Mutating a minibinder against a Flavobacterium lipocalin-like protein

The target is a lipocalin-like domain-containing protein from Flavobacterium.

Target sequence: MKNFIPRIISVFFLLSSVHFYCQEKTNDCKEIYGKWKTYYMQLPFGIDSKDKSETWVFNENGTLTVDEKMSRYTLDEDCSKFTIEGDLNFFSIKITGDTLFMSKRVLPHESYIFRLKRN

Starting binder sequence: MEEFFEEIMEFVEKYLPKADKDEMRELYEEVFQELYDEIDKYNYSKEERMEVHDFAEEVQELLREQVAKKMAEQQ

Modelled complex:
């Protein structure tokens, strides 16, 4: 009985340690840096990707360029959101491989939706 | 359509300097709603809806500038 308790605790502690270690995703924050080109946009007013195409550049120095327009931006701690300085609403983001998914809600039922490929 | 944009811009420019953060959000949402209603009322074409979007981006830029200005004054 005593021998099983220490082994069980050790296994549980290892699983907990791996879990906490995996949740520290500082490299995930770095994955957004670089150049992304939209291949799908759903904008308010019923506009889709064939109406507009943009290049987004996220710089590590805190600047964001959309085509030729520069702004400052801030990532949240877990890199699931960013805010352009002065915006009232944030962008929610998710990176899967070479694809960046972004959305920004503007009305309770209406959002900007972007899908970008790493360029 | 351009006279409608001018009316919205005049309204925004009148209220924006006096608005707090919550009022700016309400103004932002009201502008979007007015633009939606205009599109529906006249059944705007795809190209006309692109012009509406470009105008909404102009309004959003004014809001960004005012928010940044107020943050600098409060910091």
């Amino acid at each position: 009985m005593k021998n099983f308790i220490p082994r069980i605790i050790s296994v549980f502690f290892l699983l907990s340690s791996v879990h906490f270690y995996c949740q520290e995703k500082t490299n995930d924050c770095k994955e957004i840096y670089g150049k992304w080109k939209t291949y799908y946009m759903q904008l308010p007013f019923g506009i889709d990707s064939k109406d507009k195409s943009e290049t987004w550049v996220f710089n590590e120095n805190g600047t964001l360029t959309v085509d030729e327009k520069m702004s400052r931006y801030t990532l949240d701690e877990d890199c699931s959101k960013f805010t352009i300085e002065g915006d009232l609403n944030f962008f929610s983001i998710k990176i899967t491989g070479d694809t960046l998914f972004m959305s920004k809600r503007v009305l309770p039922h209406e959002s900007y939706i972007f899908r970008l490929k790493r360029n | 359509m351009e006279e409608f944009f001018e009316e919205i811009m005049e309204f925004v420019e009148k209220y924006l300097p006096k608005a707090d953060k919550d009022e700016m959000r309400e103004l932002y949402e009201e502008v979007f709603q007015e633009l939606y209603d205009e599109i529906d009322k006249y059944n705007y074409s795809k190209e006309e809806r692109m012009e509406v979007h470009d105008f909404a981006e102009e309004v959003q830029e004014l809001l960004r500038e005012q928010v940044a200005k107020k943050m600098a004054e409060q910091q």

All structures and binding changes here are computed predictions, not experimental observations.

The first mutant carries Y28M and V67L. In the starting binder, Y28 on helix 2 rests against the target's V106, and V67 on helix 3 against its G86. The predicted binding is about as strong as before, so the starting design stays. M28 only grazes the target's L88, while L67 keeps the G86 contact. Both positions seem to tolerate another hydrophobic side chain.

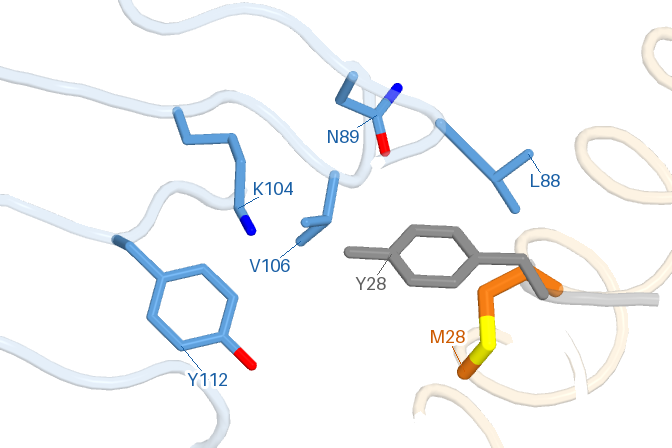
Y28M near target L88, N89, K104, V106 and Y112, with the old side chain gray, the new one orange and target residues blue. These views use one predicted model apiece and draw its polar contacts as dashes; the discussion ignores those that don't recur across predictions.

Next come R25L and M50N. R25 on helix 2 lies against the target's L88 and hydrogen bonds to its backbone and to N89; M50 on helix 3 touches target I47. The modeled complex suggests much looser binding, and the pair is dropped. No reliable pose emerges. Leucine cannot make arginine's hydrogen bonds and asparagine is a poor partner for isoleucine, so either could be responsible.

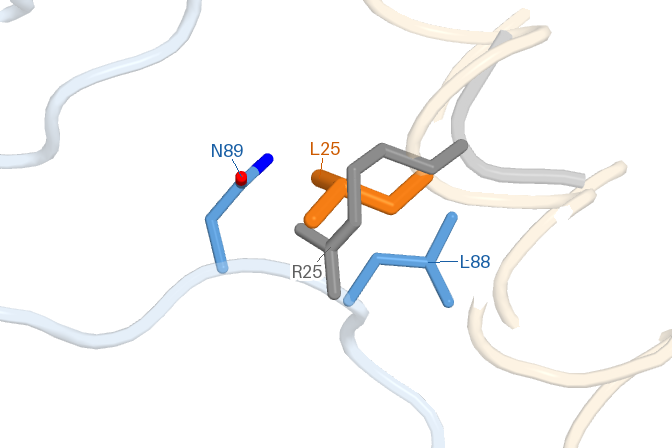
R25L with target L88 and N89.

R25I is paired with L35E, replacing the same arginine and a helix 2 leucine that packs against the target's F45. This is predicted to impair binding severely and is not kept. The binder cannot be placed with confidence. The mutant both removes hydrogen bonds and puts a charge beside an aromatic ring, and these effects are not separated here.

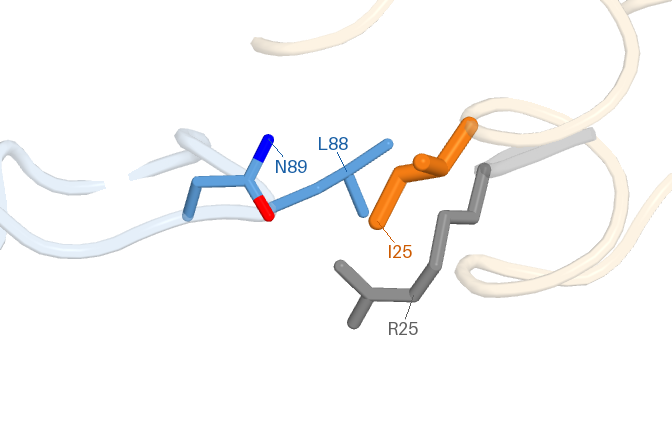
R25I, laid onto the earlier pose, with target L88 and N89.

R49H and M50R change neighbors on helix 3. R49 hydrogen bonds to the target backbone at F45 and G46 and lies along F45 and I47, while M50 also touches I47. The computed effect is strongly detrimental, so the starting design remains. The pose is uncertain. Histidine may be too short to reach the backbone, or a charge at 50 may sit badly against I47.

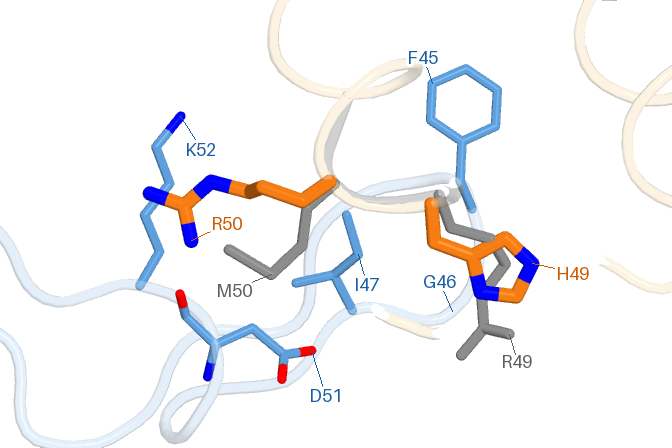
R49H and M50R, laid onto the earlier pose, with target F45, G46, I47, D51 and K52.

K46Y and R64N both fall on helix 3. K46 only brushes the target's D48. R64 packs against target G86 and D87 and forms a salt bridge with D87, but sits near the like charges of K69 and K104. The mutant is predicted to grip about as firmly as the best design so far and is not adopted. Y46 reaches target I47, while N64 makes only faint contact with G86, D87 and L88. New packing and relief from repulsion may offset the lost salt bridge.

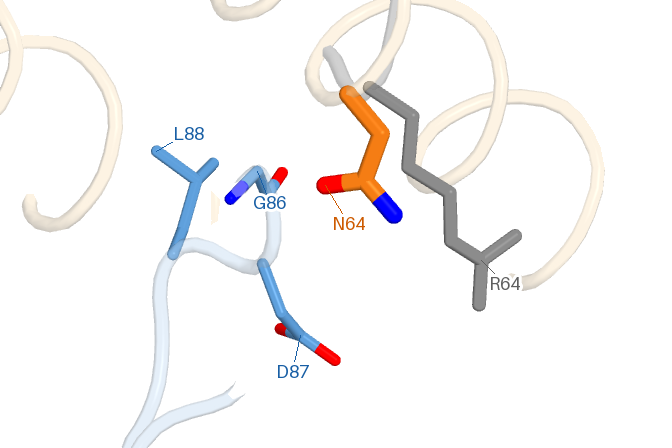
R64N with target G86, D87 and L88, the old binder laid onto the new pose.

L35E now appears alone, changing the leucine that touches the target's F45. In this mutant, predicted binding is far weaker than in the best design so far, and it is discarded. There is no dependable pose. A carboxylate is probably costly to bury beside F45, and it could also disturb the binder's own helix packing. This mutation is enough to account for the earlier result with R25I.

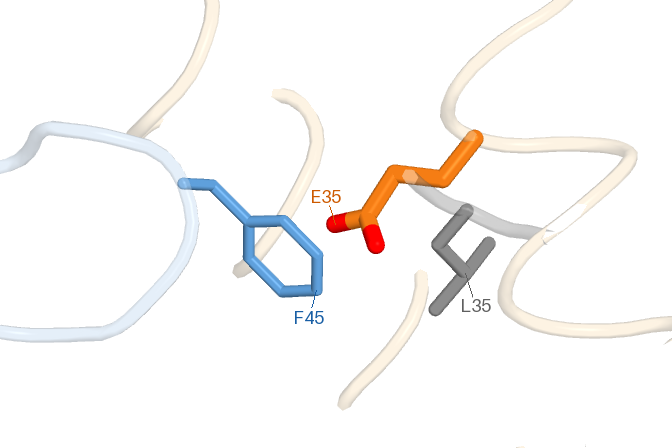
L35E, laid onto the earlier pose, with target F45.

The next mutations are E29N on helix 2 and V52Y on helix 3. E29 lies against the target's L107, and V52 against its F45. The model suggests little change in binding, and neither is carried forward. N29 skims target N89, V106 and L107, and Y52 still packs on F45. Apparently the glutamate is dispensable and position 52 has room for a ring.

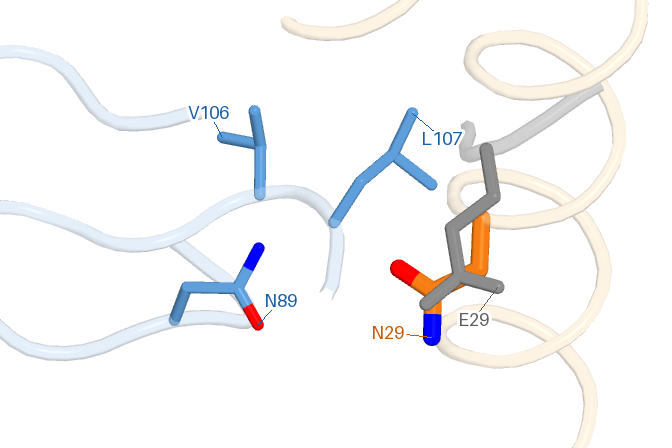
E29N with target N89, V106 and L107.

R49W replaces only the arginine that bonds to the target backbone at F45 and G46. It is predicted to impair binding greatly and is set aside. No convincing pose is found. Tryptophan offers ample hydrophobic surface, but its rigid ring probably cannot reproduce the reach and hydrogen bonding of arginine.

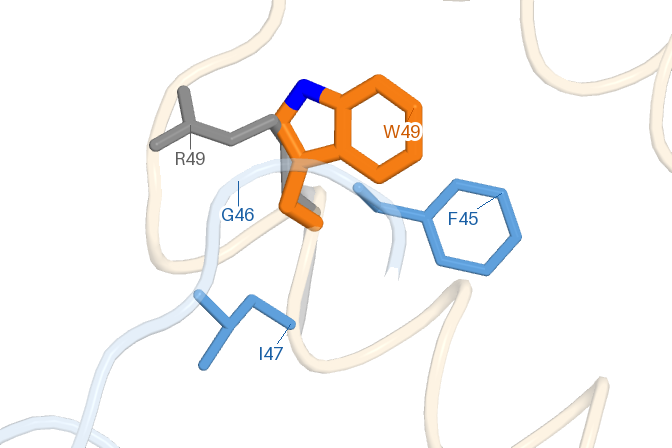
R49W, laid onto the earlier pose, with target F45, G46 and I47.

F32W changes a helix 2 residue nestled among the target's P44, F45, V106 and L107. The computed effect is strongly beneficial, and this becomes the best design so far. W32 retains those contacts and extends to target Y112. The larger ring likely fills this hydrophobic patch more completely, even though binder Y28 loses its contact with V106 and binder L35 its contact with F45.

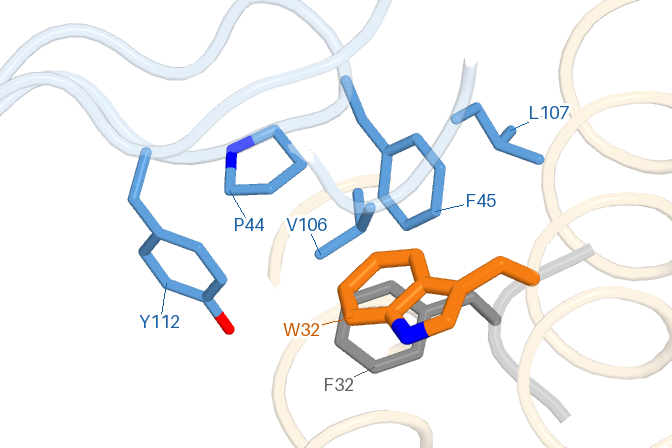
F32W with target P44, F45, V106, L107 and Y112.

On that background come H53V and A68L, both on helix 3. H53 touches the target's L43, P44, F45, I47 and Y112 and hydrogen bonds to Y112; A68 has no consistent contact. The resulting binder is predicted to grip much more firmly, and both mutations are kept. V53 touches only F45, while L68 reaches target E85 and G86. Binder M50 now meets target L43, and binder E57 packs against Y112. A smaller residue at 53 may let the helix settle, or L68 may extend the interface usefully; neither is tested alone.

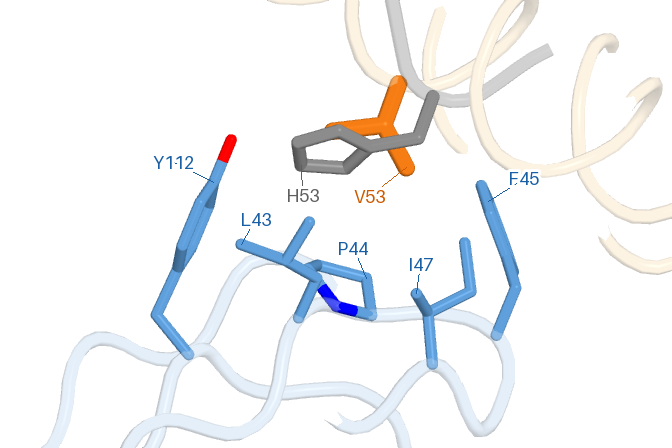
H53V with target L43, P44, F45, I47 and Y112.

R25I is now combined with E57I. R25 hydrogen bonds to the target's L88 backbone, and E57 on helix 3 both packs against and hydrogen bonds to target Y112. Predicted binding is far weaker than in the best design so far, which stands. I25 packs on L88 and I57 hardly reaches Y112. Both mutations remove hydrogen bonds, which nonpolar contact apparently does not replace.

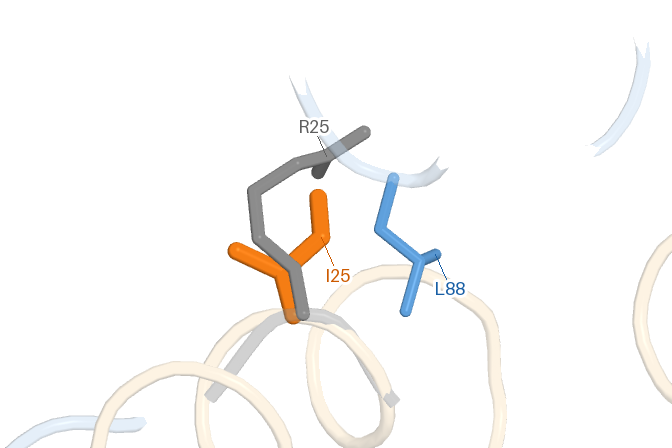
R25I with target L88, the old binder laid onto the new pose.

R49N with E57I changes the arginine on the target's F45 and I47 and the glutamate on its Y112. The modeled complex suggests a large loosening, and the mutant is dropped. N49 keeps the packing and the bond to the F45 backbone, while I57 touches Y112 without a hydrogen bond. That loss, shared with the previous mutant, makes E57I a suspect, though shortening R49 may also matter.

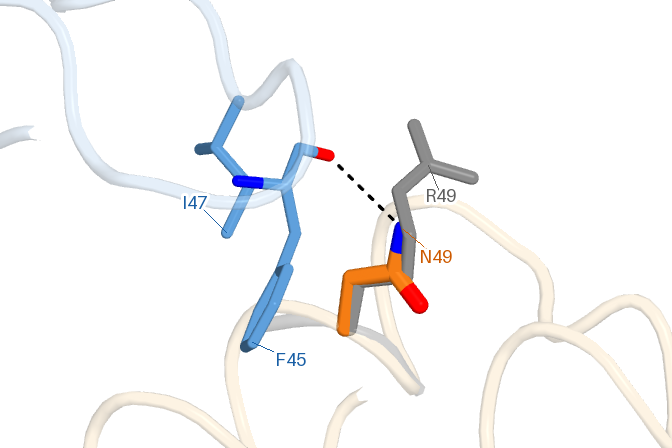
R49N with target F45 and I47, the old binder laid onto the new pose.

E57Q and L68W alter the glutamate bonded to the target's Y112 and the leucine resting on its E85 and G86. The pair is predicted to impair binding heavily and is not retained. Q57 and W68 only graze those partners, and binder V67 loses contact with target L88. Glutamine may be a weaker acceptor for the tyrosine hydroxyl, and tryptophan may be too bulky to lie against the loop.

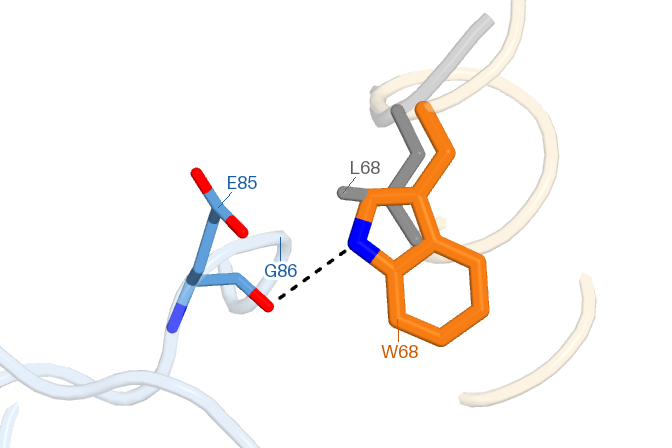
L68W with target E85 and G86, the old binder laid onto the new pose.

R49E and L68D replace the arginine at the target's F45 and I47 and the leucine at its E85 and G86. The computed effect is severely detrimental, so neither stays. No trustworthy pose results. Glutamate cannot donate arginine's hydrogen bond to the backbone, and aspartate at 68 could be repelled by target E85.

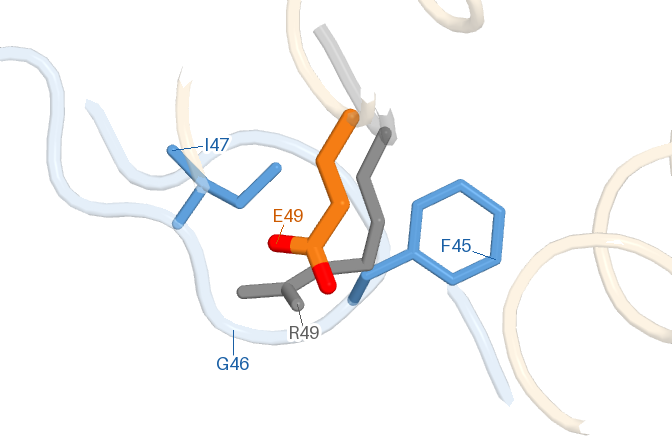
R49E with target F45, G46 and I47.

Y28L and K46E come next. In the best design so far, Y28 touches the target's L88 and N89 and hydrogen bonds to N89, while K46 brushes target I47 and D48. The mutant is predicted to grip more firmly, and both mutations are carried forward. L28 packs on L88 and E46 on I47. Binder R25 also packs on L88 again, and binder Y36 on target E110. A snugger fit around L88 is plausible, but the credit cannot be divided, and charge does not readily explain an acid at 46 so near target D48.

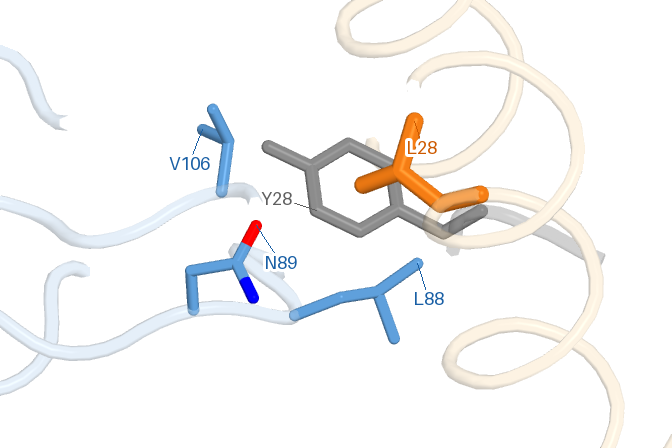
Y28L with target L88, N89 and V106.

L28F and E57K change the leucine on the target's L88 and the glutamate on its Y112. In this mutant, predicted binding is weaker than in the best design so far, which is retained. F28 touches L88 and N89, but binder R25 no longer packs on L88. K57 lies against Y112 without the hydrogen bond. Crowding at 28 and the missing bond could each contribute.

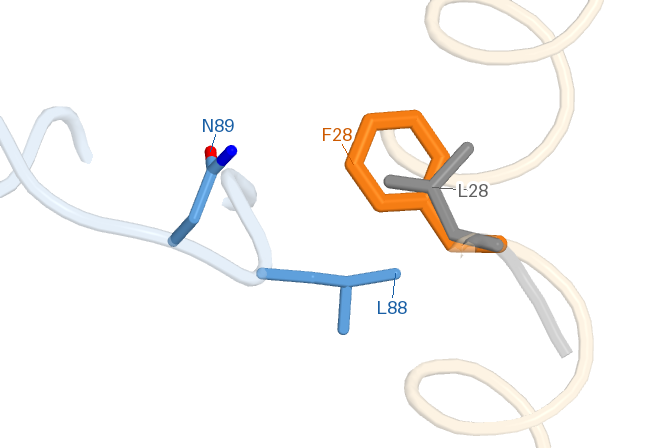
L28F with target L88 and N89.

V53T and E57K replace the valine against the target's F45 and, again, the glutamate bonded to its Y112. The model suggests looser binding, and the pair is left behind. T53 touches target L43 instead of F45, and K57 sits near the like charge of target K52. Repulsion, the lost bond to Y112 and a polar group in a hydrophobic patch are all possible causes.

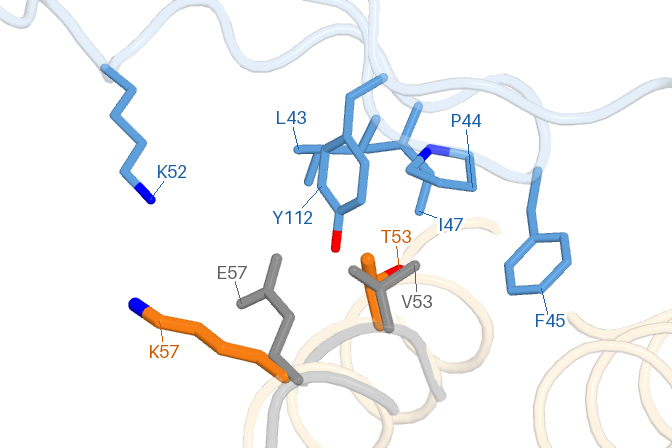
V53T and E57K with target L43, P44, F45, I47, K52 and Y112.

Y36D changes a helix 2 tyrosine that packs against the target's F45, L107 and E110. It is predicted to impair binding and is not kept. The pose shifts: D36 touches target P108, binder W32 leaves P44, and binder R25 and L28 stop packing on L88. A short, charged side chain probably cannot cover the hydrophobic surface, and it may be repelled by E110.

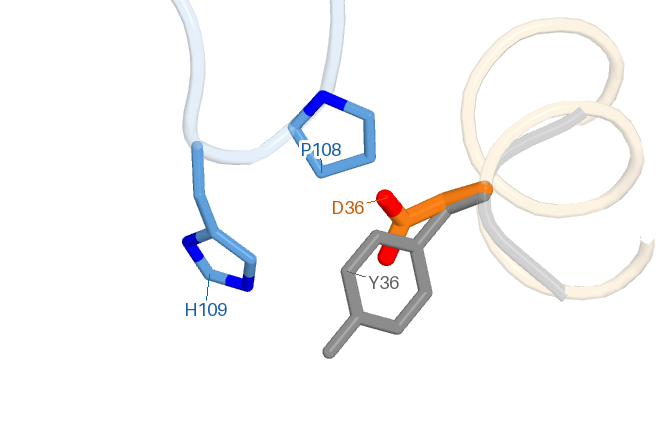
Y36D with target P108 and H109, the old binder laid onto the new pose.

Y36F takes only the hydroxyl off that tyrosine, which lies on the target's F45, L107 and E110. The computed effect is negligible, and the best design so far stays. F36 keeps those contacts and also touches target H109. Together with Y36D, this suggests that the ring matters and the hydroxyl does not.

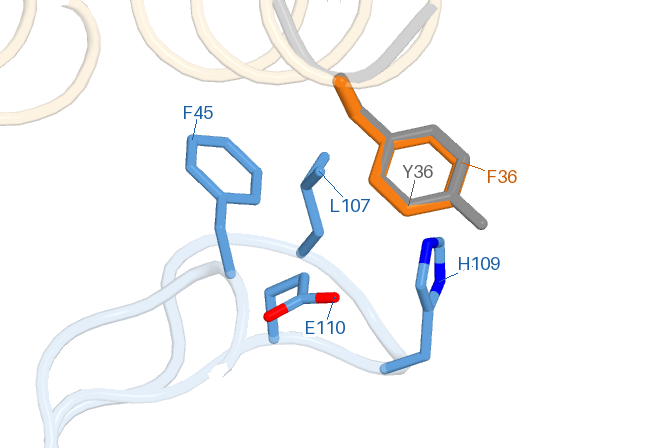
Y36F with target F45, L107, H109 and E110.

The best design overall carries Y28L, F32W, K46E, H53V and A68L. It is predicted to bind far better than the starting design, with a confidently modeled interface.

Final binder sequence: MEEFFEEIMEFVEKYLPKADKDEMRELLEEVWQELYDEIDKYNYSEEERMEVVDFAEEVQELLREQVLKKMAEQQ

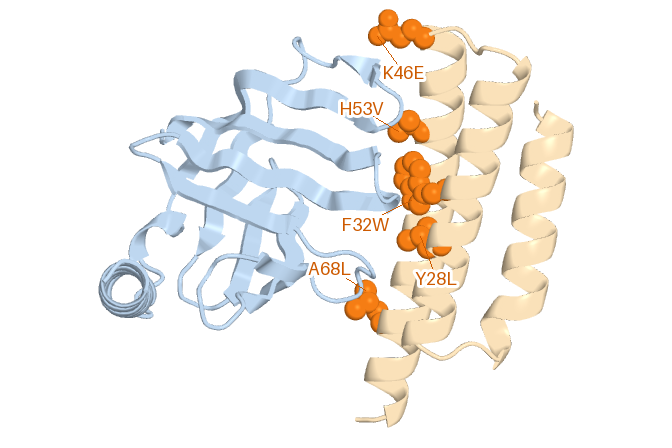
The final complex, with the target pale blue, the binder pale orange and side chains that differ from the start as orange spheres.

The predictions favor a binder that surrounds the target's F45 and the neighboring P44, V106 and L107 with hydrophobic side chains. The clearest preference is tryptophan at binder position 32, which also reaches target Y112, supported by an aromatic ring at 36 and a nonpolar residue at 35. Along the target's loop from E85 to L88, they favor leucines at 28 and 68, with valine at 53 back beside F45, although each of these arrived with another mutation.

Among polar contacts, the predictions favor keeping binder R49 on the target's F45 backbone, E57 on Y112 and R25 on the L88 backbone; the evidence for the last two comes only from double mutants. Binder positions 29, 46, 52, 64 and 67 appear more forgiving. The predictions disfavor acids at 35 and 36, tryptophan at 49 and, less certainly, a bulky or acidic residue at 68 or anything at 57 that gives up the hydrogen bond to Y112.